Engineer: The target is quinol monooxygenase YgiN from Desulfocapsaceae: MTENNASEHTTAITVLWEYIVRDGYLDQFLQAYASDGTWAELFRKHPGYLKTELIRDSSNPNRFITIDHWVSLPAYSTMKHLSRNEYKSMDEHCEKFTVDENYIGVFAQLTDRQQP

The starting nanobody, numbered sequentially like the target, is: QVQLQESGGGLVQAGGSLRLSCAASGSNFSLLTMGWYRQAPGKLRELVAAIMAFDITDYADSVKGRFTISRDNAKNTVYLQMNSLKAEDTAVYYCNARDILGPSGAEYWGQGTQVTVSS

In silico complex, binder last:
């Protein structure tokens, strides 16, 4: 049994999503998903949100990844619960901007060299 | 892909108690946000209580101090202990699960169990 669950409870995490943007919807996608976009505005209302990064595939200009930074898994979980109705409404609105949305996962800071 | 089965509903007199149970099938139960919602005829479905990963809880104001949500991760089961029941608590109670590690929209509902509080 590893100690990873305890580390994930107390350490910063990132949430990664992949998107394939629908032709003609790039501007709307960017307004929602950029680091200062509508999603970031929602998350900023909640304790423990750090920032969002939006990165673009150099080989496929319609492919993007968001990287959402949170202080901990509980902080992220609490945001998803407390904002559940607004999150759902915004998610449904934003679905039309993309042809594909792929959840990559939740990742924790590695602690192997810096933690005894 | 979570399936939810509620039990424990029924008829009870005002001031009485009931305990609802919701068994979840599927993996990663301890990482689900489990909740109870209720809906009375002609009203919108409303949150009653939720228990998040790491046992962080949230309660509707109308039930604070009377209802307690808890979970048993070994049994993949969430409970709602309902004390000091009032006629206003009469509703269909629905178990809900949200997977915090899953894709957007990963939400699951049970079929509901009736709670009726008589005066």
């Amino acid at each position: 049994m590893t100690e990873n669950n305890a580390s994930e409870h107390t350490t910063a995490i990132t949430v990664l999503w992949e998107y394939i943007v629908r032709d003609g919807y790039l501007d709307q996608f960017l307004q929602a998903y950029a680091s200062d976009g509508t999603w970031a505005e929602l998350f900023r209302k909640h304790p423990g949100y750090l920032k969002t990064e939006l990165i673009r595939d150099s080989s496929n200009p319609n492919r993007f990844i968001t990287i959402d930074h949170w202080v901990s898994l509980p902080a992220y979980s609490t945001m998803k619960h407390l904002s559940r109705n607004e999150y759902k409404s915004m998610d449904e609105h934003c679905e039309k901007f993309t042809v594909d949305e792929n959840y990559i996962g939740v990742f924790a800071q590695l602690t192997d060299r810096q933690q005894p | 892909q979570v399936q939810l089965q509620e039990s424990g509903g029924g008829l009870v007199q005002a001031g009485g108690s009931l305990r609802l149970s919701c068994a979840a099938s599927g993996s990663n139960f301890s990482l689900l946000t489990m909740g109870w919602y209720r809906q009375a005829p002609g009203k919108l479905r409303e949150l009653v209580a939720a228990i998040m990963a790491f046992d962080i809880t949230d309660y509707a104001d109308s039930v604070k101090g009377r209802f307690t949500i808890s979970r048993d991760n070994a049994k993949n089961t969430v409970y709602l202990q309902m004390n000091s029941l009032k006629a206003e608590d009469t509703a269909v109670y629905y178990c809900n699960a949200r997977d915090i590690l899953g894709p957007s929209g990963a939400e699951y509902w049970g079929q509901g169990t009736q709670v009726t509080v008589s005066s």

Analyst: All structures and outcomes here come from computation, not from experiment.

Engineer: What do S30R in CDR1, I56V in CDR2, and S104G and A106E in CDR3 do?

Analyst: The score is about level, so the parent sequence stays. Glycine gives up the serine's packing against target W17 and its hydrogen bond to target D91, suggesting these are dispensable or compensated. Position 56 only grazes the target, and 30 and 106 make no lasting contact.

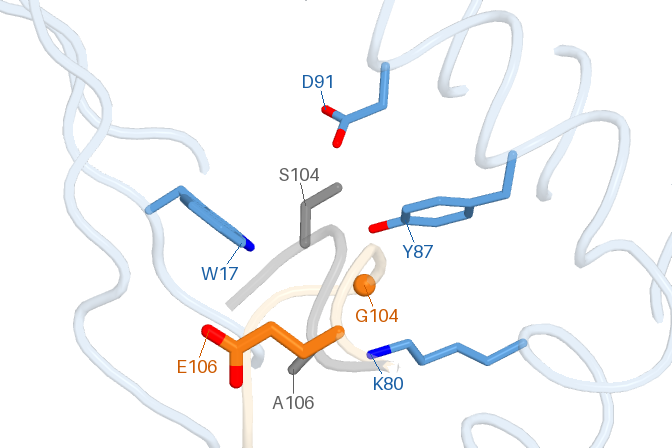
S104G and A106E are shown with target W17, K80, Y87 and D91, with old side chains gray, new ones orange and target residues blue. Dashes in these pictures mark polar contacts in a single prediction; some don't hold up in repeat predictions, and the text doesn't count them.

Engineer: How about A53L in CDR2 with S104P?

Analyst: The pair outperforms in silico and is carried forward. Alanine hardly reaches target S77, whereas leucine rests on the hydrophobic helix residues L73 and P74. Proline keeps target W17, drops the D91 bond and may stiffen the loop. Binder A50 gains target H81, while binder F54 loses target L73. Neither substitution can be credited alone.

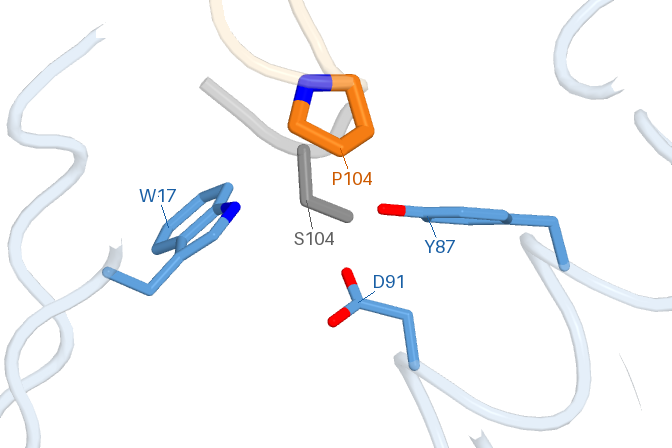
S104P is shown with target W17, Y87 and D91.

Engineer: And A50P, F54P and D58L in CDR2, with I100N in CDR3?

Analyst: That variant is far inferior by the score and cannot be placed reliably. The original residues cover target H9, L73, P74, S77 and H81. Prolines may distort CDR2, leucine cannot reproduce the aspartate's hydrogen bond to H81, and asparagine is a polar partner for L73.

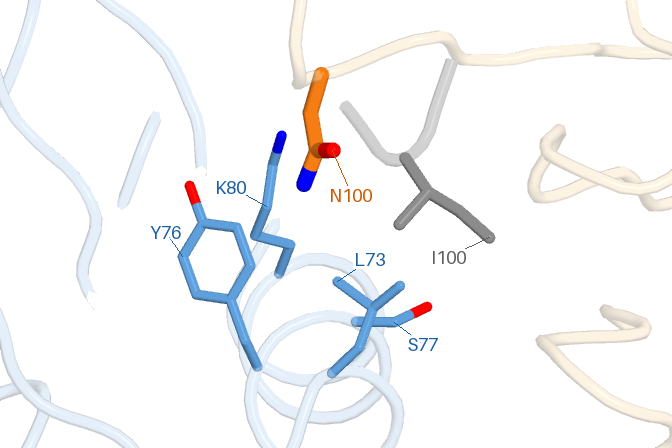
I100N is overlaid on the parent's pose beside target L73, Y76, S77 and K80.

Engineer: What does P103V do in CDR3?

Analyst: It underperforms in silico. Proline lies against Y103 on a target strand, while valine only brushes that ring and target W17. Binder L101 also loses target L73, so the proline may shape the loop.

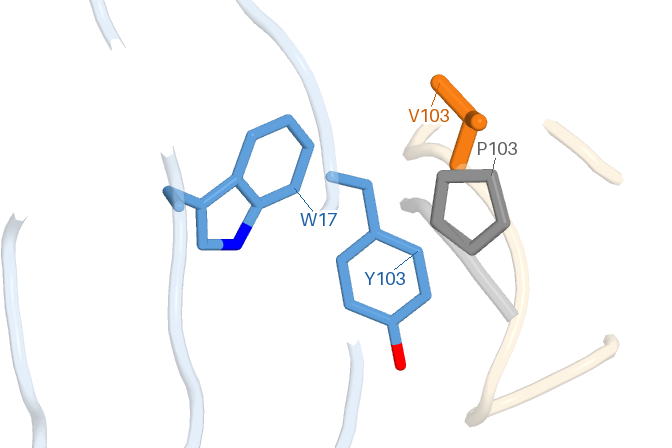
P103V is shown with target W17 and Y103.

Engineer: And G102S next door?

Analyst: By the model, it is less likely to bind. Glycine skims target Y103, and serine adds only a faint touch on target K80. The contacts don't explain the drop.

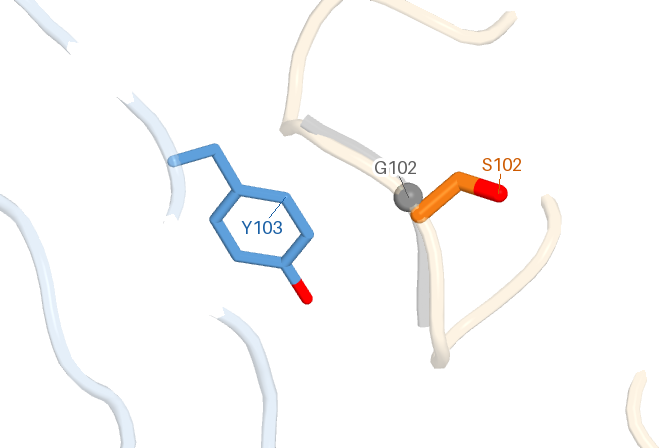
G102S is shown with target Y103.

Engineer: What about G102A together with I100V?

Analyst: The trial is roughly a tie, and neither is kept. Valine holds isoleucine's contacts with target L73 and S77, both new residues form backbone hydrogen bonds to target K80, and binder P103 gains target W17. Extra contacts need not improve the score.

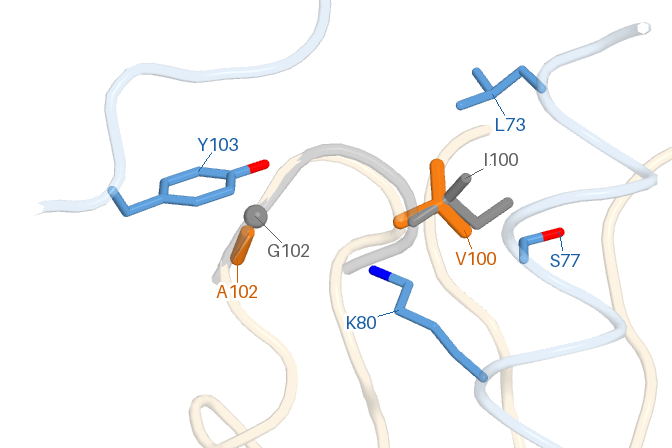
I100V and G102A are shown with target L73, S77, K80 and Y103.

Engineer: How does M52N in CDR2 fare?

Analyst: It underperforms heavily in silico, leaving no dependable pose. Methionine lies across target T78 and H81, and the shorter, polar asparagine probably cannot fill that space.

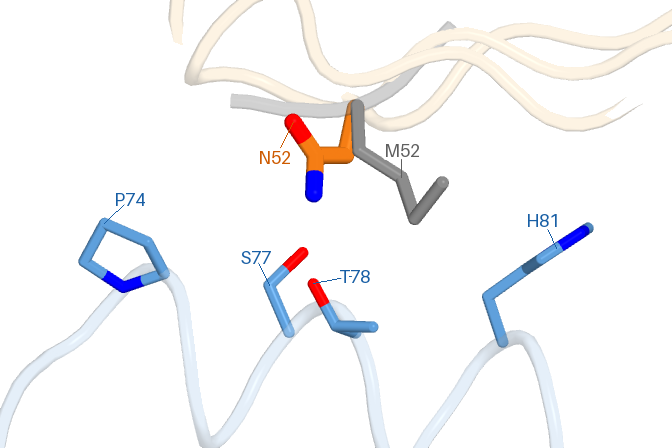
M52N is overlaid on the parent's pose beside target P74, S77, T78 and H81.

Engineer: Suppose T33E in CDR1 comes with L53I, D58H and P103V?

Analyst: The model finds this far less likely to bind, and its placement is uncertain. In the parent sequence, T33 lightly meets target S77 and H81, while the others engage target L73, P74, H81 and Y103. P103V is unfavorable alone, but the further damage cannot be assigned.

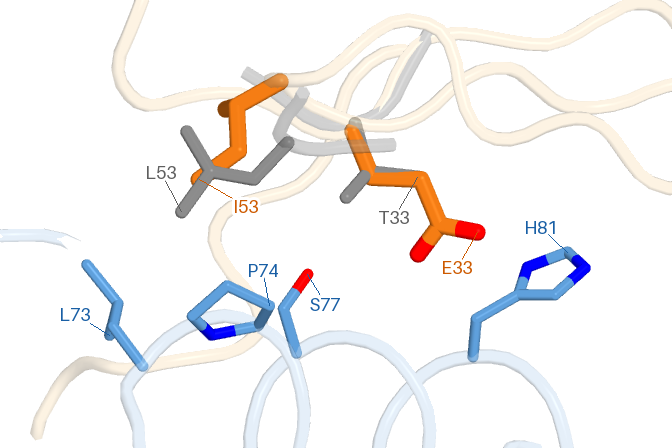
L53I and T33E are overlaid on the parent's pose beside target L73, P74, S77 and H81.

Engineer: And D58T with R98L, P103Y and P104H in CDR3?

Analyst: By the score it is much inferior, with no trustworthy complex. It replaces the aspartate bonded to target H81, an arginine grazing target R84, and the prolines against target Y103 and W17. Losing both prolines may loosen the loop, though no cause is isolated.

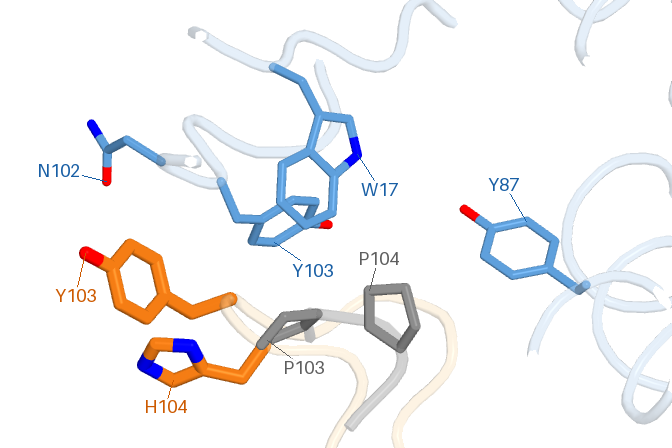
P104H and P103Y are overlaid on the parent's pose beside target W17, Y87 and Y103.

Engineer: What happens with L101Y and P103G in CDR3?

Analyst: They underperform in silico. Tyrosine preserves leucine's packing with target L73 and V106 and its backbone bond to target Y103. Glycine loses most of proline's contact with that ring, making it the likelier, though unproven, cause.

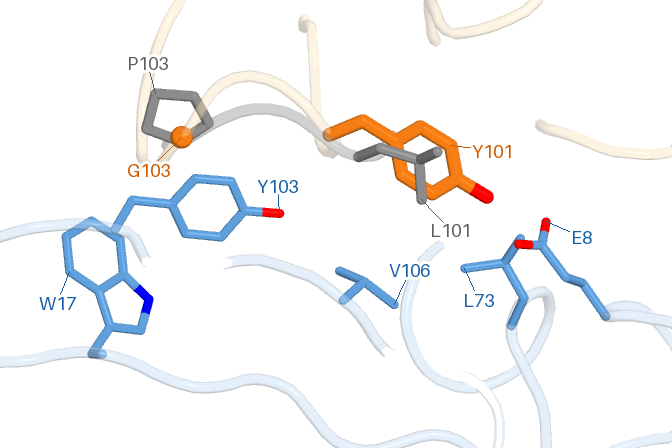
L101Y and P103G are shown with target W17, L73, Y103 and V106.

Engineer: How about G102L?

Analyst: It is inferior by the score. Despite its bulk, leucine makes only the same glancing contact with target Y103 as glycine. Since serine also scores lower, this spot may suit only the smallest residues.

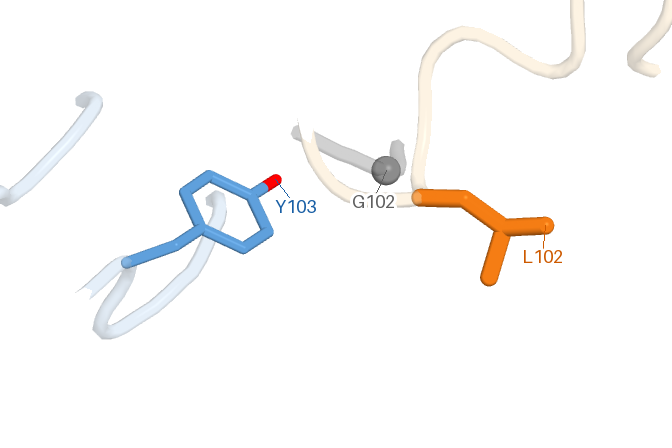
G102L is shown with target Y103.

Engineer: What if S30E and L31Y in CDR1 accompany I100V and G102A?

Analyst: This set is superior by the score and becomes the parent sequence. Tyrosine reaches target L73, where leucine has no stable contact, and position 30 stays unengaged. The backbone bonds to target K80 return, while binder L47 loses target R84. Because I100V with G102A only ties, the CDR1 changes seem to matter, plausibly through the ring, alone or together with that pair.

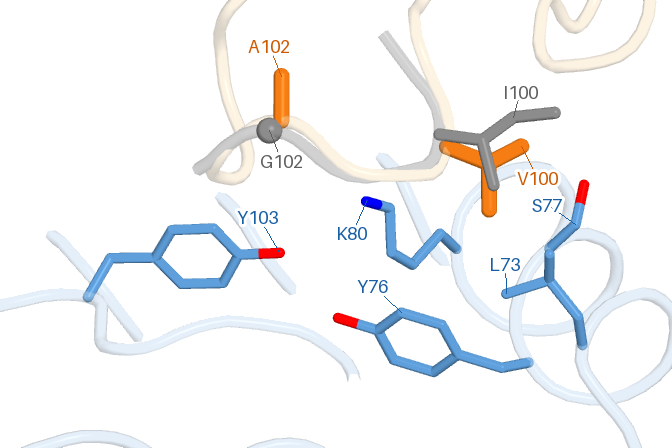
I100V and G102A are shown with target L73, Y76, S77, K80 and Y103.

Engineer: And L53F with L101I?

Analyst: Binding is less likely, by the model. Both positions keep their partners, but binder V100 loses target L73, and both backbone bonds to target K80 disappear. The altered side-chain shapes may displace CDR3.

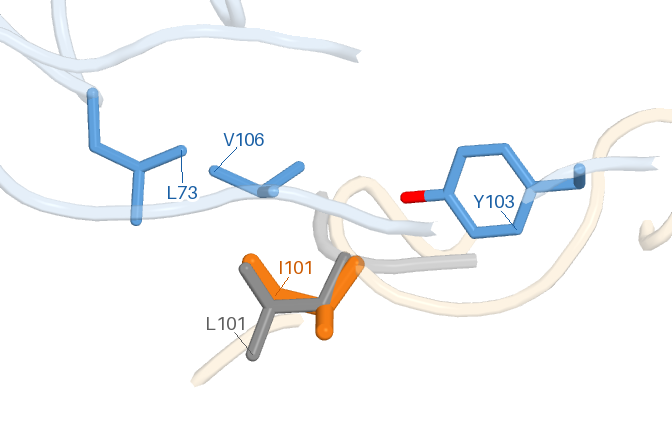
L101I is shown with target L73, Y103 and V106.

Engineer: What does V100L do?

Analyst: It underperforms by a wide margin in silico. Leucine retains target L73, S77 and the K80 bond, and even adds target Y76, so the contacts offer no explanation. Valine and isoleucine both branch near the backbone, a shape this position may prefer.

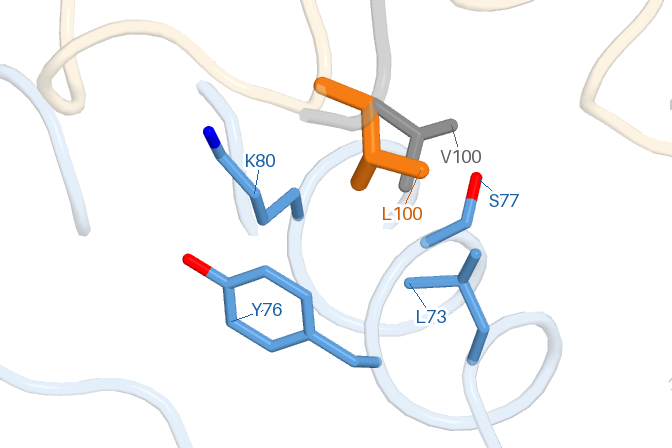
V100L is shown with target L73, Y76, S77 and K80.

Engineer: How do M52R, L53I, F54L and A102S fare together?

Analyst: They are far inferior by the score, and no convincing pose emerges. The original CDR2 trio covers target T10, L73, P74, T78 and H81, while A102 bonds to target K80. Given M52N, a charge at 52 is a reasonable suspect, but the others may contribute.

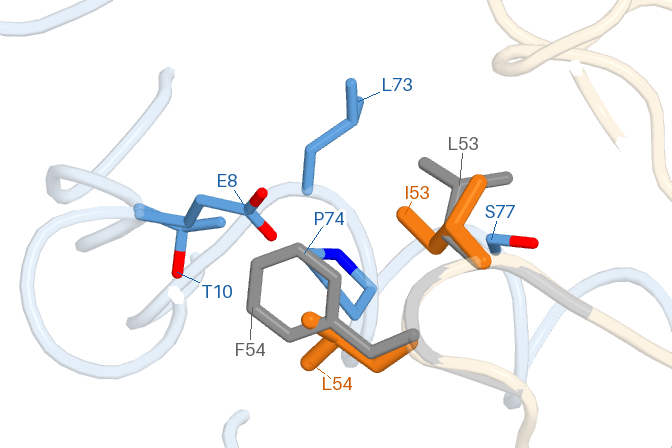
L53I and F54L are overlaid on the parent's pose beside target T10, L73 and P74.

Engineer: What about D99P in CDR3?

Analyst: The model rates it more likely to bind, and it joins the parent sequence. Like aspartate, proline only brushes target K80, but binder P104 shifts from target W17 to K80. The benefit may come from constraining the loop or removing a charge.

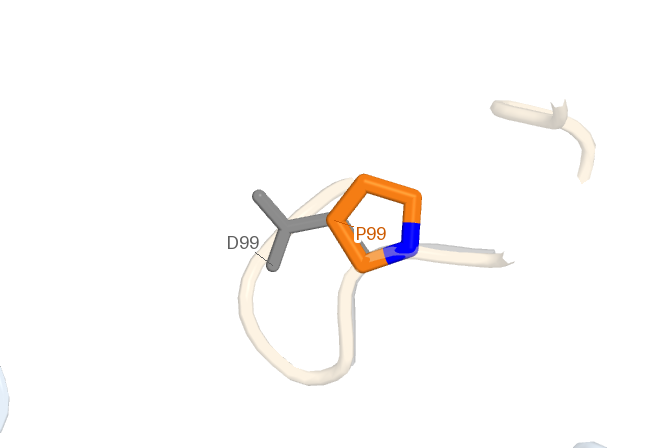
D99P is shown with no target residue near enough to draw.

Engineer: And Y31F?

Analyst: The score is essentially unchanged, so tyrosine stays. Either ring rests against target L73, suggesting the hydroxyl adds little.

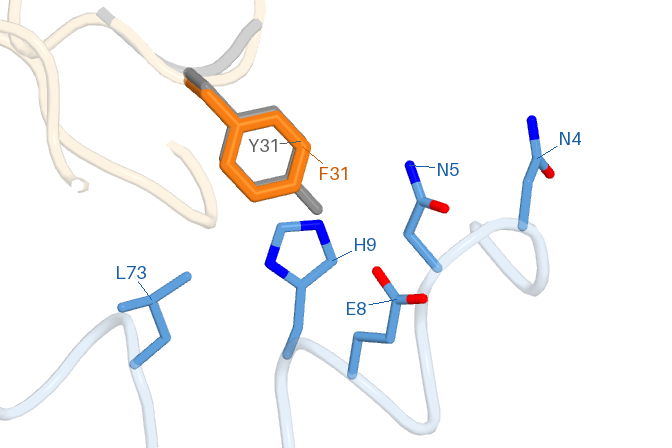
Y31F is shown with target E8, H9 and L73.

Engineer: What comes of A50P with P103L?

Analyst: It greatly underperforms in silico and has no reliable placement. In the parent sequence, A50 sits against target H81, and P103 against target W17 and Y103. Both trials containing A50P fall sharply, perhaps from backbone strain, but neither isolates it.

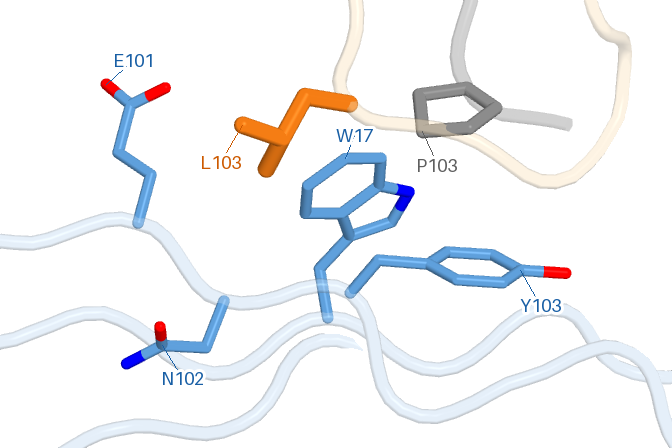
P103L is overlaid on the parent's pose beside target W17 and Y103.

Engineer: And P103W alone?

Analyst: It is inferior by the score. Tryptophan still meets target W17 and Y103, and binder P104 regains W17. As with valine, the missing feature may be proline's backbone constraint.

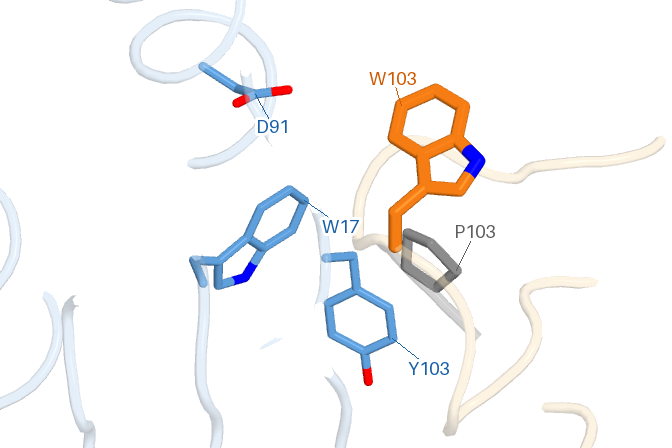
P103W is shown with target W17, D91 and Y103.

Engineer: Which design is best overall?

Analyst: It carries S30E, L31Y, A53L, D99P, I100V, G102A and S104P: QVQLQESGGGLVQAGGSLRLSCAASGSNFEYLTMGWYRQAPGKLRELVAAIMLFDITDYADSVKGRFTISRDNAKNTVYLQMNSLKAEDTAVYYCNARPVLAPPGAEYWGQGTQVTVSS

It is far superior to the start by the score, with a moderately confident predicted interface.

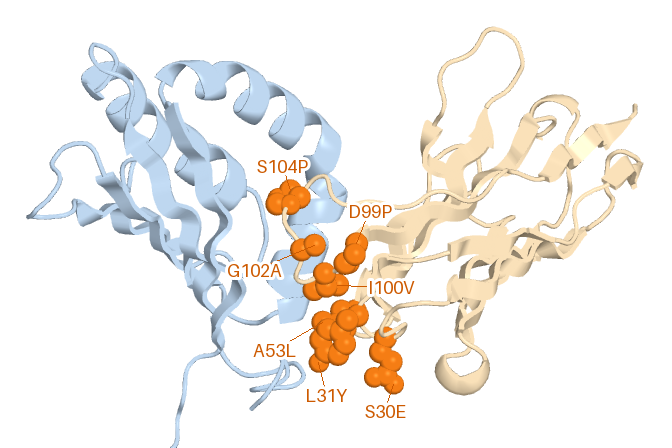
The final complex shows the target in pale blue, the binder in pale orange and the substituted side chains as orange spheres.

Engineer: What does this target want from a binder?

Analyst: The predictions favor hydrophobic cover along the target's helical surface from L73 to H81: an aromatic ring at binder 31, methionine at 52, leucine at 53, phenylalanine at 54 and a beta-branched residue at 100. Binder L47, A50 and the hydrogen-bonding D58 surround target H81, while framework Y37 bonds to target R84.

In CDR3, they favor prolines at 99, 103 and 104, leucine at 101 against target L73 and V106, and a tiny residue at 102, with backbone bonds to target K80 and Y103.

They disfavor asparagine at binder 52, leucine at 100, serine or leucine at 102, and replacing P103. Prolines in CDR2 and replacements for D58 also look risky, although that evidence comes only from combined substitutions.